# Designing a helical minibinder against the antitoxin HipB

A surface rich in arginine and lysine poses a chemical problem for a binder. Charged side chains are flexible and well solvated, so pairing with them must repay the cost of displacing water and restricting their motion. The site considered here, on the antitoxin HipB from Pseudomonadota, combined such residues with polar groups and a few nonpolar side chains, spread over helices and loops.

Target sequence: MSTIVRIPFQIGAAIRRQRKLKGLTQAQLGQKTGLRQATISQLEKGEGGAQLKTLTDVLSALNLELVIQERTTSPVSFEDIF

Starting binder, with 77 residues in three helices: PSEGERASVIQQMARLRRLFERVNARLNRETSSRRQDRLTASLSRIASQLQALGDEADKMFATGDDIDAALDAALAQ

Co-folded model of the target and the binder:
């Protein structure tokens, strides 16, 4: 199941969910990525302004990837013309 | 911190988490870019409140896994 992310909190929540599904503690995920447990905790809370490399390393360790897509918006409606 | 205080923080987090999910569901159905931006701002405000409660909970529980377990139980109710 994919998750639409619009704010950093949602990335953190998705990482926490996937880590828990794989039965890993924050410390164990830290060991897999070379990161401290505190860094994992901050990332999962959406705090700390993590660098992109940190994010992608954690996602890779969880067998996740990012997809960038355009937001879905409505076409110009008939009323917008008039 | 008492069991009542811990339960109170967890219940507040659960209520905000449910609100977050309701707003996010509305946002995912929204097609107006302007309304999408407003709903995104609402999510950000709720997330800030959840982060503050999470920092409070960090002082009350031994581990983050304990917080997660308590929150999962509250959300299941």
């Amino acid at each position: 199941m994919s998750t639409i992310v619009r704010i950093p909190f949602q990335i953190g929540a998705a990482i926490r969910r996937q880590r828990k599904l794989k039965g890993l503690t924050q410390a164990q995920l830290g060991q897999k990525t070379g990161l401290r447990q505190a860094t994992i905790s901050q990332l999962e809370k959406g705090e700390g302004g993590a660098q992109l490399k940190t994010l992608t390393d954690v996602l890779s360790a969880l067998n996740l990837e990012l997809v960038i897509q355009e937001r879905t918006t409505s076409p110009v409606s008939f009323e917008d013309i008039f | 911190p008492s069991e009542g205080e811990r339960a109170s923080v967890i219940q507040q987090m659960a209520r905000l988490r449910r609100l977050f999910e309701r707003v996010n569901a509305r946002l995912n159905r929204e097609t107006s870019s302007r309304r999408q931006d407003r709903l995104t701002a609402s999510l950000s405000r709720i997330a800030s409140q959840l982060q503050a409660l999470g920092d409070e909970a960090d002082k009350m529980f031994a581990t983050g896994d304990d917080i997660d377990a308590a929150l999962d139980a509250a959300l299941a109710q």

Every structure and every judgment of binding here came from computation, not measurement. At each step, a script made one or more changes to the parent sequence, meaning the best design up to that point, and the variant was compared with that parent.

## Step 1: S44P

Ser44, in the binder's second helix, only grazed the target's Ile7. Replacing it with proline was expected to hurt binding severely, and the change was dropped. No reliable complex emerged. Proline lacks the amide hydrogen that a helix needs, so it probably distorted this part of the binding surface.

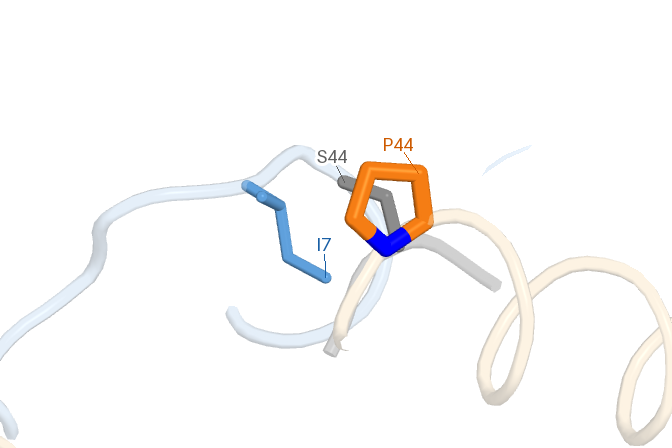
Binder change S44P near target Ile7, with the variant laid onto the parent's pose and the old side chain in gray, the new one in orange and target residues in blue. These views use one predicted model apiece and draw its polar contacts as dashes; the text follows the consensus of the predictions, so the two can differ.

## Step 2: D58E

Asp58 in helix 2 formed a salt bridge with the target's Lys45. Lengthening it to glutamate was expected to help, and this variant became the parent sequence. Glu58 kept the bridge, while the binder's Gln51 gained packing against target Phe9. The extra methylene may have let the charges meet while the helix settled more comfortably.

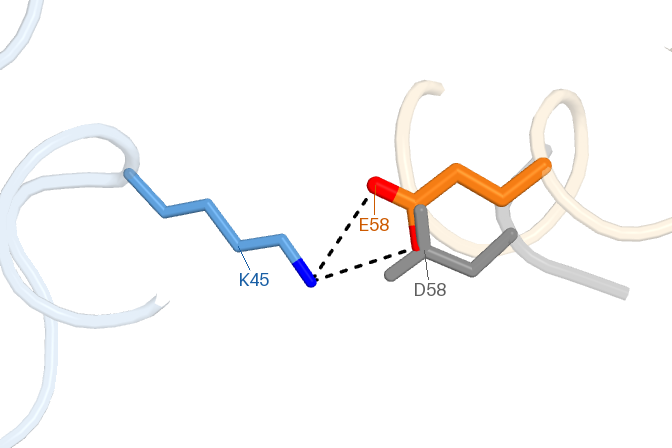
Binder change D58E beside target Lys45.

## Step 3: E58Y and G64E

This step replaced Glu58, the partner of target Lys45, together with Gly64 in helix 3, which lay at the fringe of target Arg16. The pair was expected to make little difference and was not retained. Tyr58 rested against Lys45 in place of the salt bridge, and Glu64 packed and hydrogen-bonded with target Gln26. A loss may have offset a gain, or both changes may have been nearly neutral.

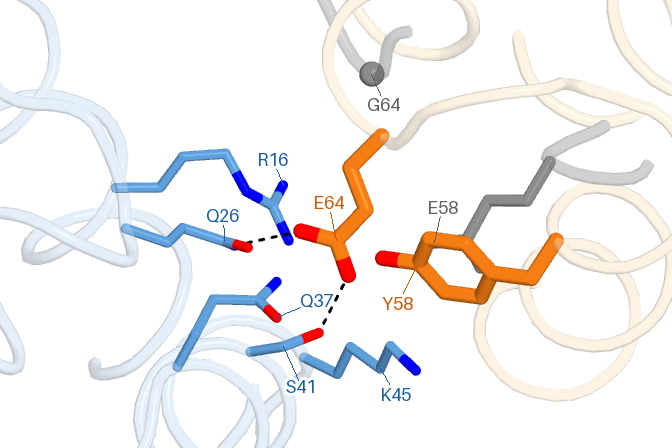
Binder changes E58Y and G64E with target Arg16, Gln26, Gln37, Ser41 and Lys45.

## Step 4: D65A

In helix 3, Asp65 paired with the target's Arg16 and Lys20. Alanine here was expected to hurt badly, so aspartate stayed. The variant could not be placed on the target with confidence, suggesting that the carboxylate helped anchor this helix to the basic patch.

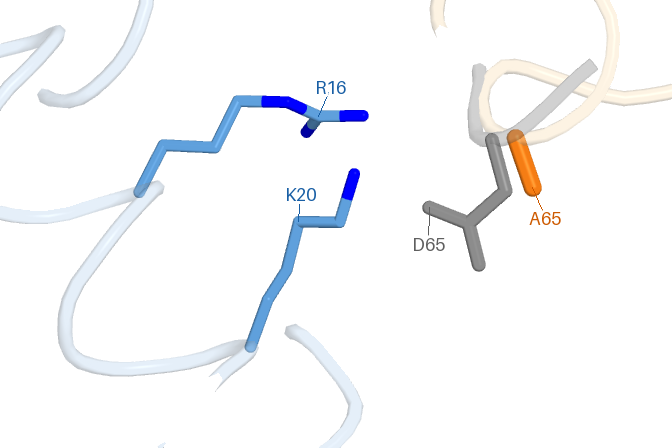
Binder change D65A with target Arg16 and Lys20, the variant superimposed on the parent's pose.

## Step 5: D68N

One turn along, Asp68 bridged the same two target residues. Its conversion to asparagine was also expected to hurt greatly and was rejected. Again there was no dependable pose. Because asparagine preserves the size of aspartate and can still form hydrogen bonds, the missing negative charge was the likeliest cause.

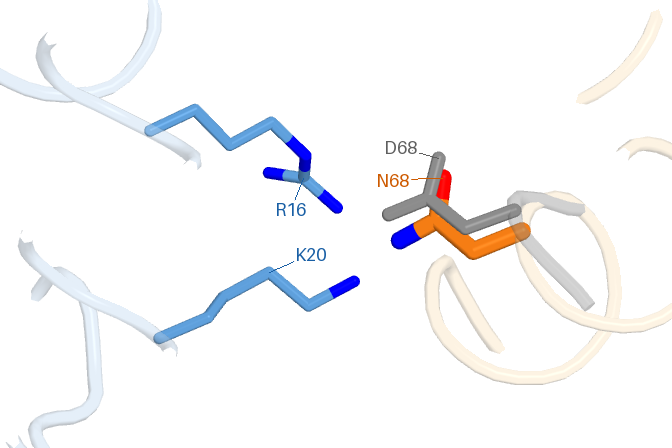
Binder change D68N with target Arg16 and Lys20, the variant superimposed on the parent's pose.

## Step 6: A47I

Ala47 in helix 2 lay against the target's Phe9. With isoleucine in its place, the expectation was of serious harm to binding, and the parent was kept. No convincing bound arrangement was found. The larger, branched side chain probably overfilled a space where a methyl group allowed close approach to the ring.

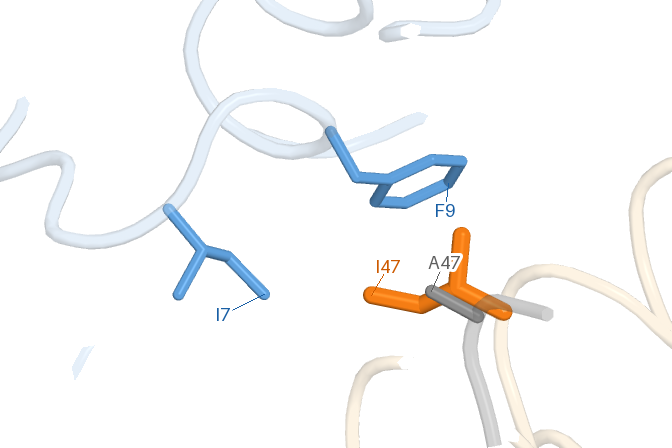
Binder change A47I beside target Ile7 and Phe9.

## Step 7: Q51M

Gln51 in helix 2 packed against target Phe9 and hydrogen-bonded to the backbone of target Lys45. Methionine was expected to hurt and was set aside. It contacted target Gly46 but made neither original interaction. Although similar in length to glutamine, it has no amide, which plausibly left the target backbone without a partner.

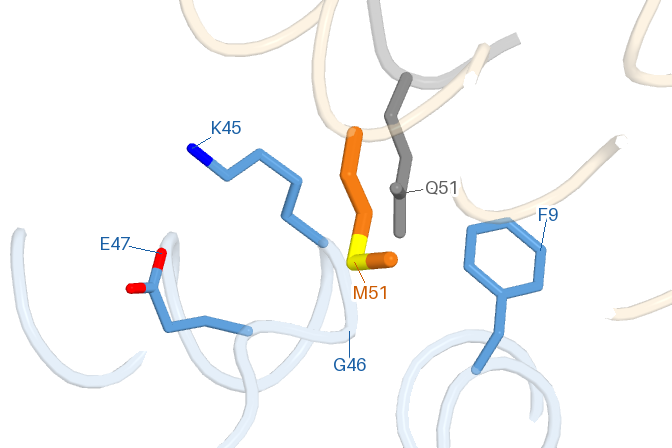
Binder change Q51M among target Phe9, Lys45, Gly46 and Glu47.

## Step 8: S8R

Ser8, early in helix 1, had no persistent contact with the target. Arginine at this position was expected to help, and it entered the parent sequence alongside Glu58. Arg8 made no lasting contact either, so the contacts did not explain the gain. Arginine's greater helix propensity was one possible contribution.

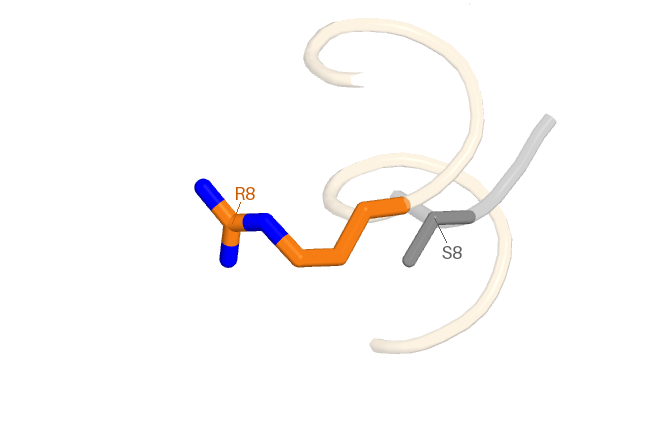
Binder change S8R, with no target residue near enough to draw.

## Step 9: G64D and D68S

Two helix 3 residues changed together: Gly64, which brushed target Arg16, and Asp68, which bridged target Arg16 and Lys20. The combination was expected to hurt considerably and was discarded. Asp64 made a backbone hydrogen bond with Arg16, and Ser68 also hydrogen-bonded to that arginine, but the salt bridges from position 68 were gone. Farther away, binder Thr31 and Ser33 lost their bonds to target Ser74 and Arg71. The result was consistent with a need for charge at position 68, though Asp64 may have contributed.

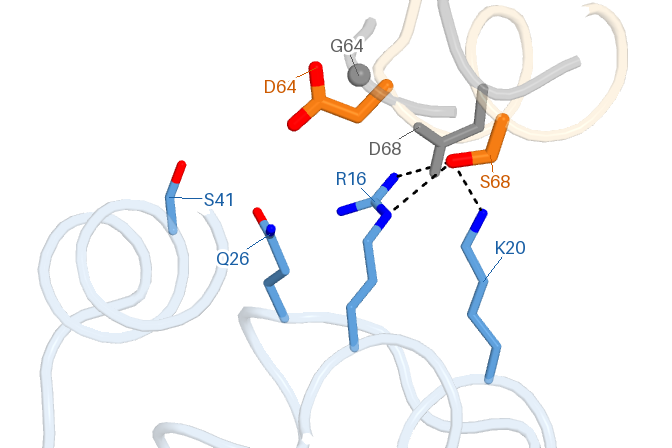
Binder changes G64D and D68S with target Arg16, Lys20, Gln26 and Ser41.

## Step 10: D37W

Asp37 in helix 2 formed a salt bridge with Arg71, in a loop near the target's C terminus. Tryptophan was expected to hurt, leaving the parent unchanged. Trp37 found no stable partner, and binder Thr31, Ser33 and Gln36 lost hydrogen bonds to the same stretch of the target. The bridge had probably helped hold that segment within their reach.

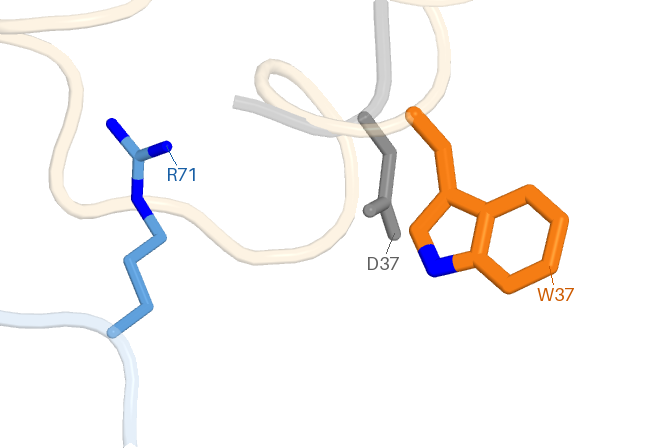
Binder change D37W beside target Arg71.

## Step 11: F20Q

Phe20 in helix 1 nestled against the target's Ile7, Phe9 and Gln10. Substituting glutamine was expected to hurt sharply, and phenylalanine remained. The variant yielded no trustworthy complex, presumably because a flexible polar side chain could not cover this largely nonpolar patch as the ring had.

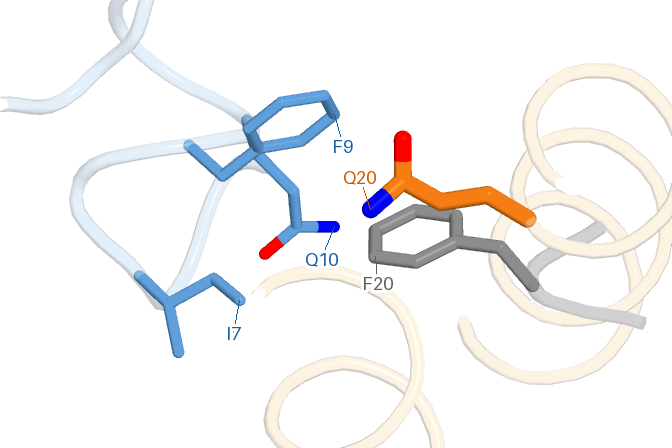
Binder change F20Q with target Ile7, Phe9 and Gln10.

## Step 12: L43K and D68S

Leu43 in helix 2 lightly touched target Ile7 and Gln10, while Asp68 paired with target Arg16 and Lys20. Changing both was expected to hurt severely, and neither change was kept. No binding mode could be assigned with confidence. Loss of the Asp68 charge may have sufficed, so the cost of lysine beside the nonpolar patch remained unknown.

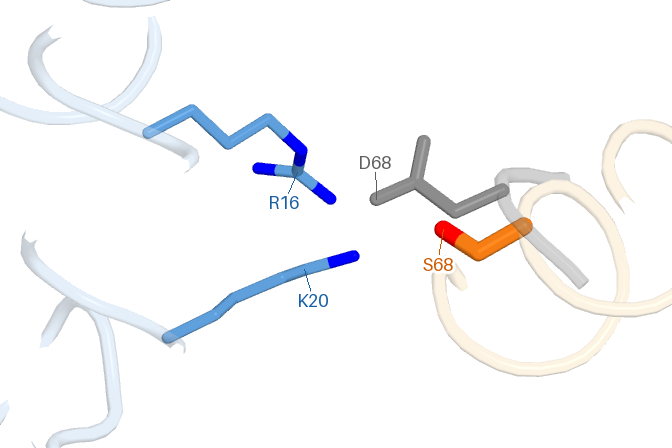
Binder change D68S with target Arg16 and Lys20, the variant superimposed on the parent's pose.

## Step 13: Q51I

In the current parent, Gln51 lay against target Phe9 and Glu47 and hydrogen-bonded to the backbone of target Lys45 and Gly46. Isoleucine was expected to hurt and was not adopted. It preserved the packing but not the hydrogen bonds, and binder Asp65 lost its bridge to target Arg16. As with methionine, nonpolar contact seemed a poor substitute for the amide.

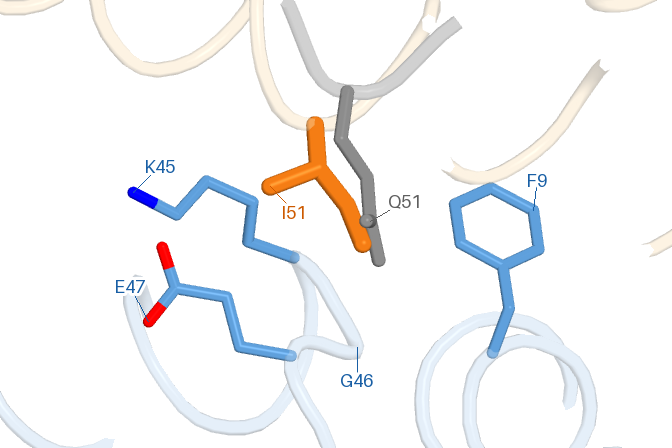
Binder change Q51I among target Phe9, Lys45, Gly46 and Glu47.

## Step 14: L27W

Leu27, late in helix 1, rested on the target's Arg6. Enlarging it to tryptophan was expected to do substantial harm, so leucine was retained. Trp27 still met Arg6, but the binder shifted. Its Asn28, Thr31 and Gln36 lost contacts with target Arg6, Ser74 and Arg71, respectively, and its Arg17 came near the like charge of target Arg16. Binder Asp65 gained contacts with target Thr25 and Gln26, apparently too little to compensate for accommodating the bulky ring.

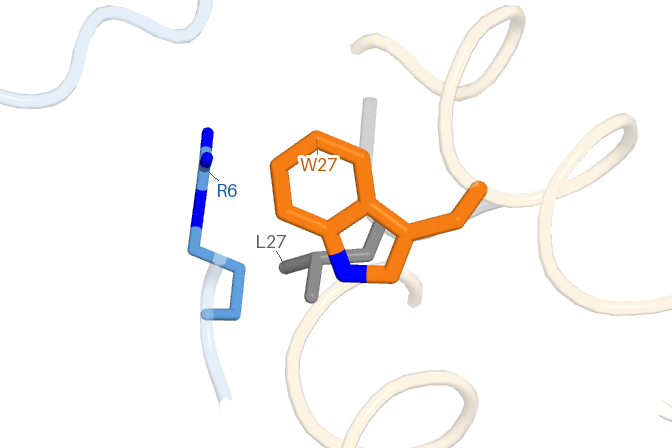
Binder change L27W beside target Arg6.

## Step 15: R17Y and S33L

The binder's Arg17 in helix 1 had no consistent target contact, whereas Ser33 in helix 2 hydrogen-bonded to target Arg71. Together, tyrosine and leucine were expected to help, and both joined the parent sequence.

In a shifted pose, Tyr17 packed against target Phe9 and Leu33 just reached target Thr72. Binder Leu27 and Asn28 moved from target Arg6 to Ile4 and Thr3, respectively, and binder Thr31 lost its backbone bond to target Ser74. Added aromatic packing and one less positive charge near a basic surface were plausible benefits, but neither change was tested alone.

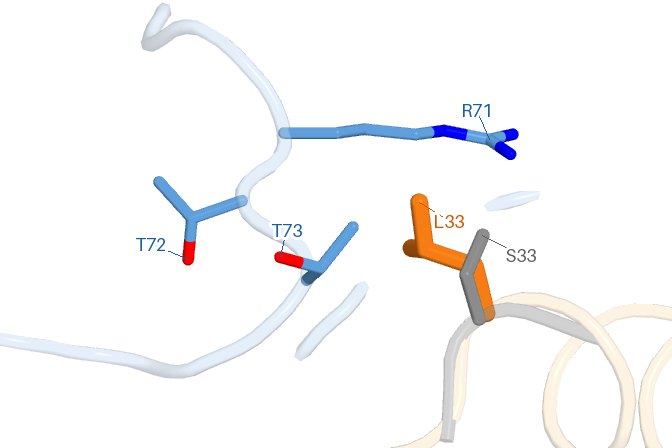
Binder change S33L with target Arg71, Thr72 and Thr73, the old binder superimposed on the new pose.

## Step 16: Q36W

Gln36 in helix 2 now hydrogen-bonded to target Arg6. Tryptophan here was expected to hurt a great deal and was rejected. Trp36 packed against target Arg6 and Arg71, and the pose moved. Binder Asn24 and Leu27 gained contacts with Arg6, but three recently acquired interactions disappeared: binder Tyr17 with target Phe9, Leu27 with Ile4, and Asn28 with Thr3. Making room for the ring probably displaced helix 1.

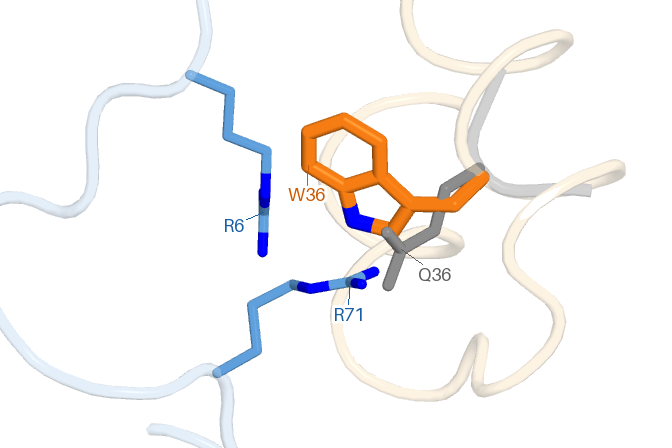
Binder change Q36W with target Arg6 and Arg71, the old binder superimposed on the new pose.

## Step 17: Q51K

Gln51 still hydrogen-bonded to the backbone of target Lys45 and leaned on target Glu47. Lysine was expected to hurt, and glutamine stayed. Lys51 kept the packing and formed a salt bridge with Glu47, but lost the backbone bond. The new charge pair seemed to be worth less than the hydrogen bond it replaced.

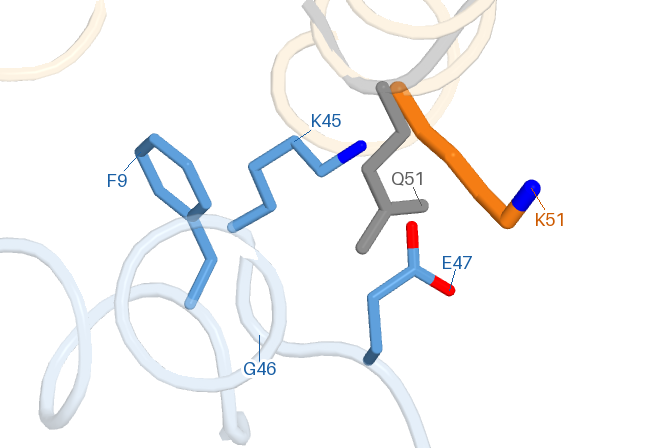
Binder change Q51K among target Phe9, Lys45, Gly46 and Glu47.

## Step 18: D72W

Asp72 in helix 3 bridged target Arg16 and Lys20 and also packed against the lysine. Exchanging it for tryptophan was expected to hurt, so the parent stood. Trp72 made no sustained contact, and the binder repositioned. Its Tyr17, Leu27 and Asn28 lost interactions with target Phe9, Ile4 and Thr3, while Leu27 returned to target Arg6 and Gln36 bonded to target Arg71 and Thr72. The carboxylate had probably helped fix the binder's orientation.

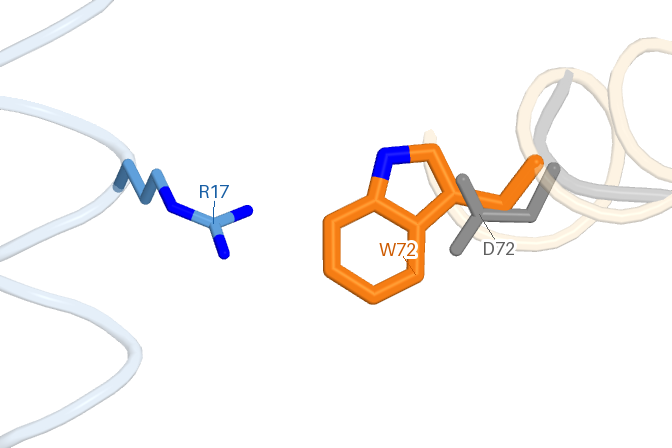
Binder change D72W with target Arg17, the old binder superimposed on the new pose.

## Step 19: L50K and Q51N

In helix 2, Leu50 packed against target Phe9, and Gln51 contacted target Glu47 and the Lys45 backbone. Changing both was expected to hurt heavily, and the variant was discarded. Lys50 still touched Phe9, while Asn51 kept the backbone bond and added a hydrogen bond to Glu47. Binder Gln36 gained a bond to target Arg71, but the same three helix 1 interactions were lost. A charge beside Phe9 was a plausible cause, although the shorter reach of asparagine could not be excluded.

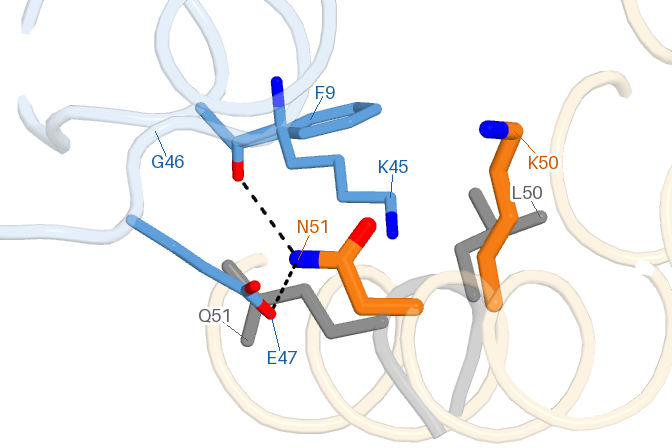
Binder changes L50K and Q51N among target Phe9, Lys45, Gly46 and Glu47.

## The resulting design

The best design carried D58E, S8R, R17Y and S33L. Its modelled interface was confident, and it was predicted to bind far better than the starting design.

Final sequence: PSEGERARVIQQMARLYRLFERVNARLNRETSLRRQDRLTASLSRIASQLQALGDEAEKMFATGDDIDAALDAALAQ

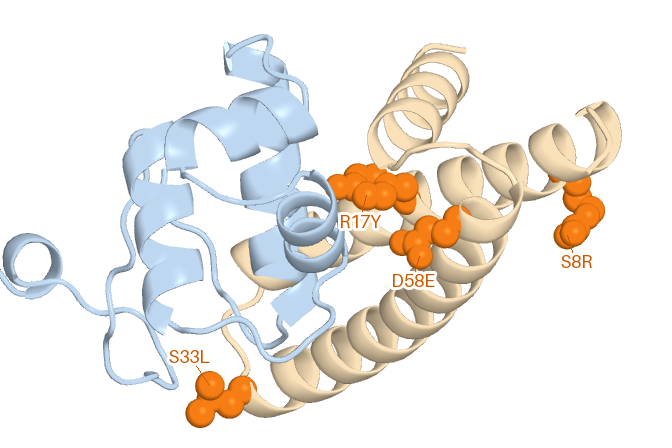
The whole final complex, with the target in pale blue, the binder in pale orange and the side chains that differ from the start as orange spheres.

## What the predictions favored at this site

The predictions favored a close nonpolar fit around the target's Ile7 and Phe9. The binder supplied an aromatic ring at position 20, a small side chain at 47 and leucine at 50, joined by Tyr17, whose individual contribution was not isolated.

Around this patch, they favored acidic binder residues facing the target's positive charges. Asp68 and Asp72 engaged Arg16 and Lys20, Asp37 met Arg71, and glutamate was preferred to aspartate at position 58, opposite Lys45. Asp65 also appeared important, although in the final pose it contacted target Thr25, Gln26 and Ala27 instead of the basic pair. At binder position 51, glutamine, with its hydrogen bond to the target backbone, outperformed methionine, isoleucine and lysine.

The predictions argued against removing the helix 3 carboxylates, placing proline within helix 2, making position 20 polar or enlarging position 47. They also disfavored tryptophan at binder positions 27, 36, 37 and 72, where it either found no partner or made contact at the expense of interactions elsewhere.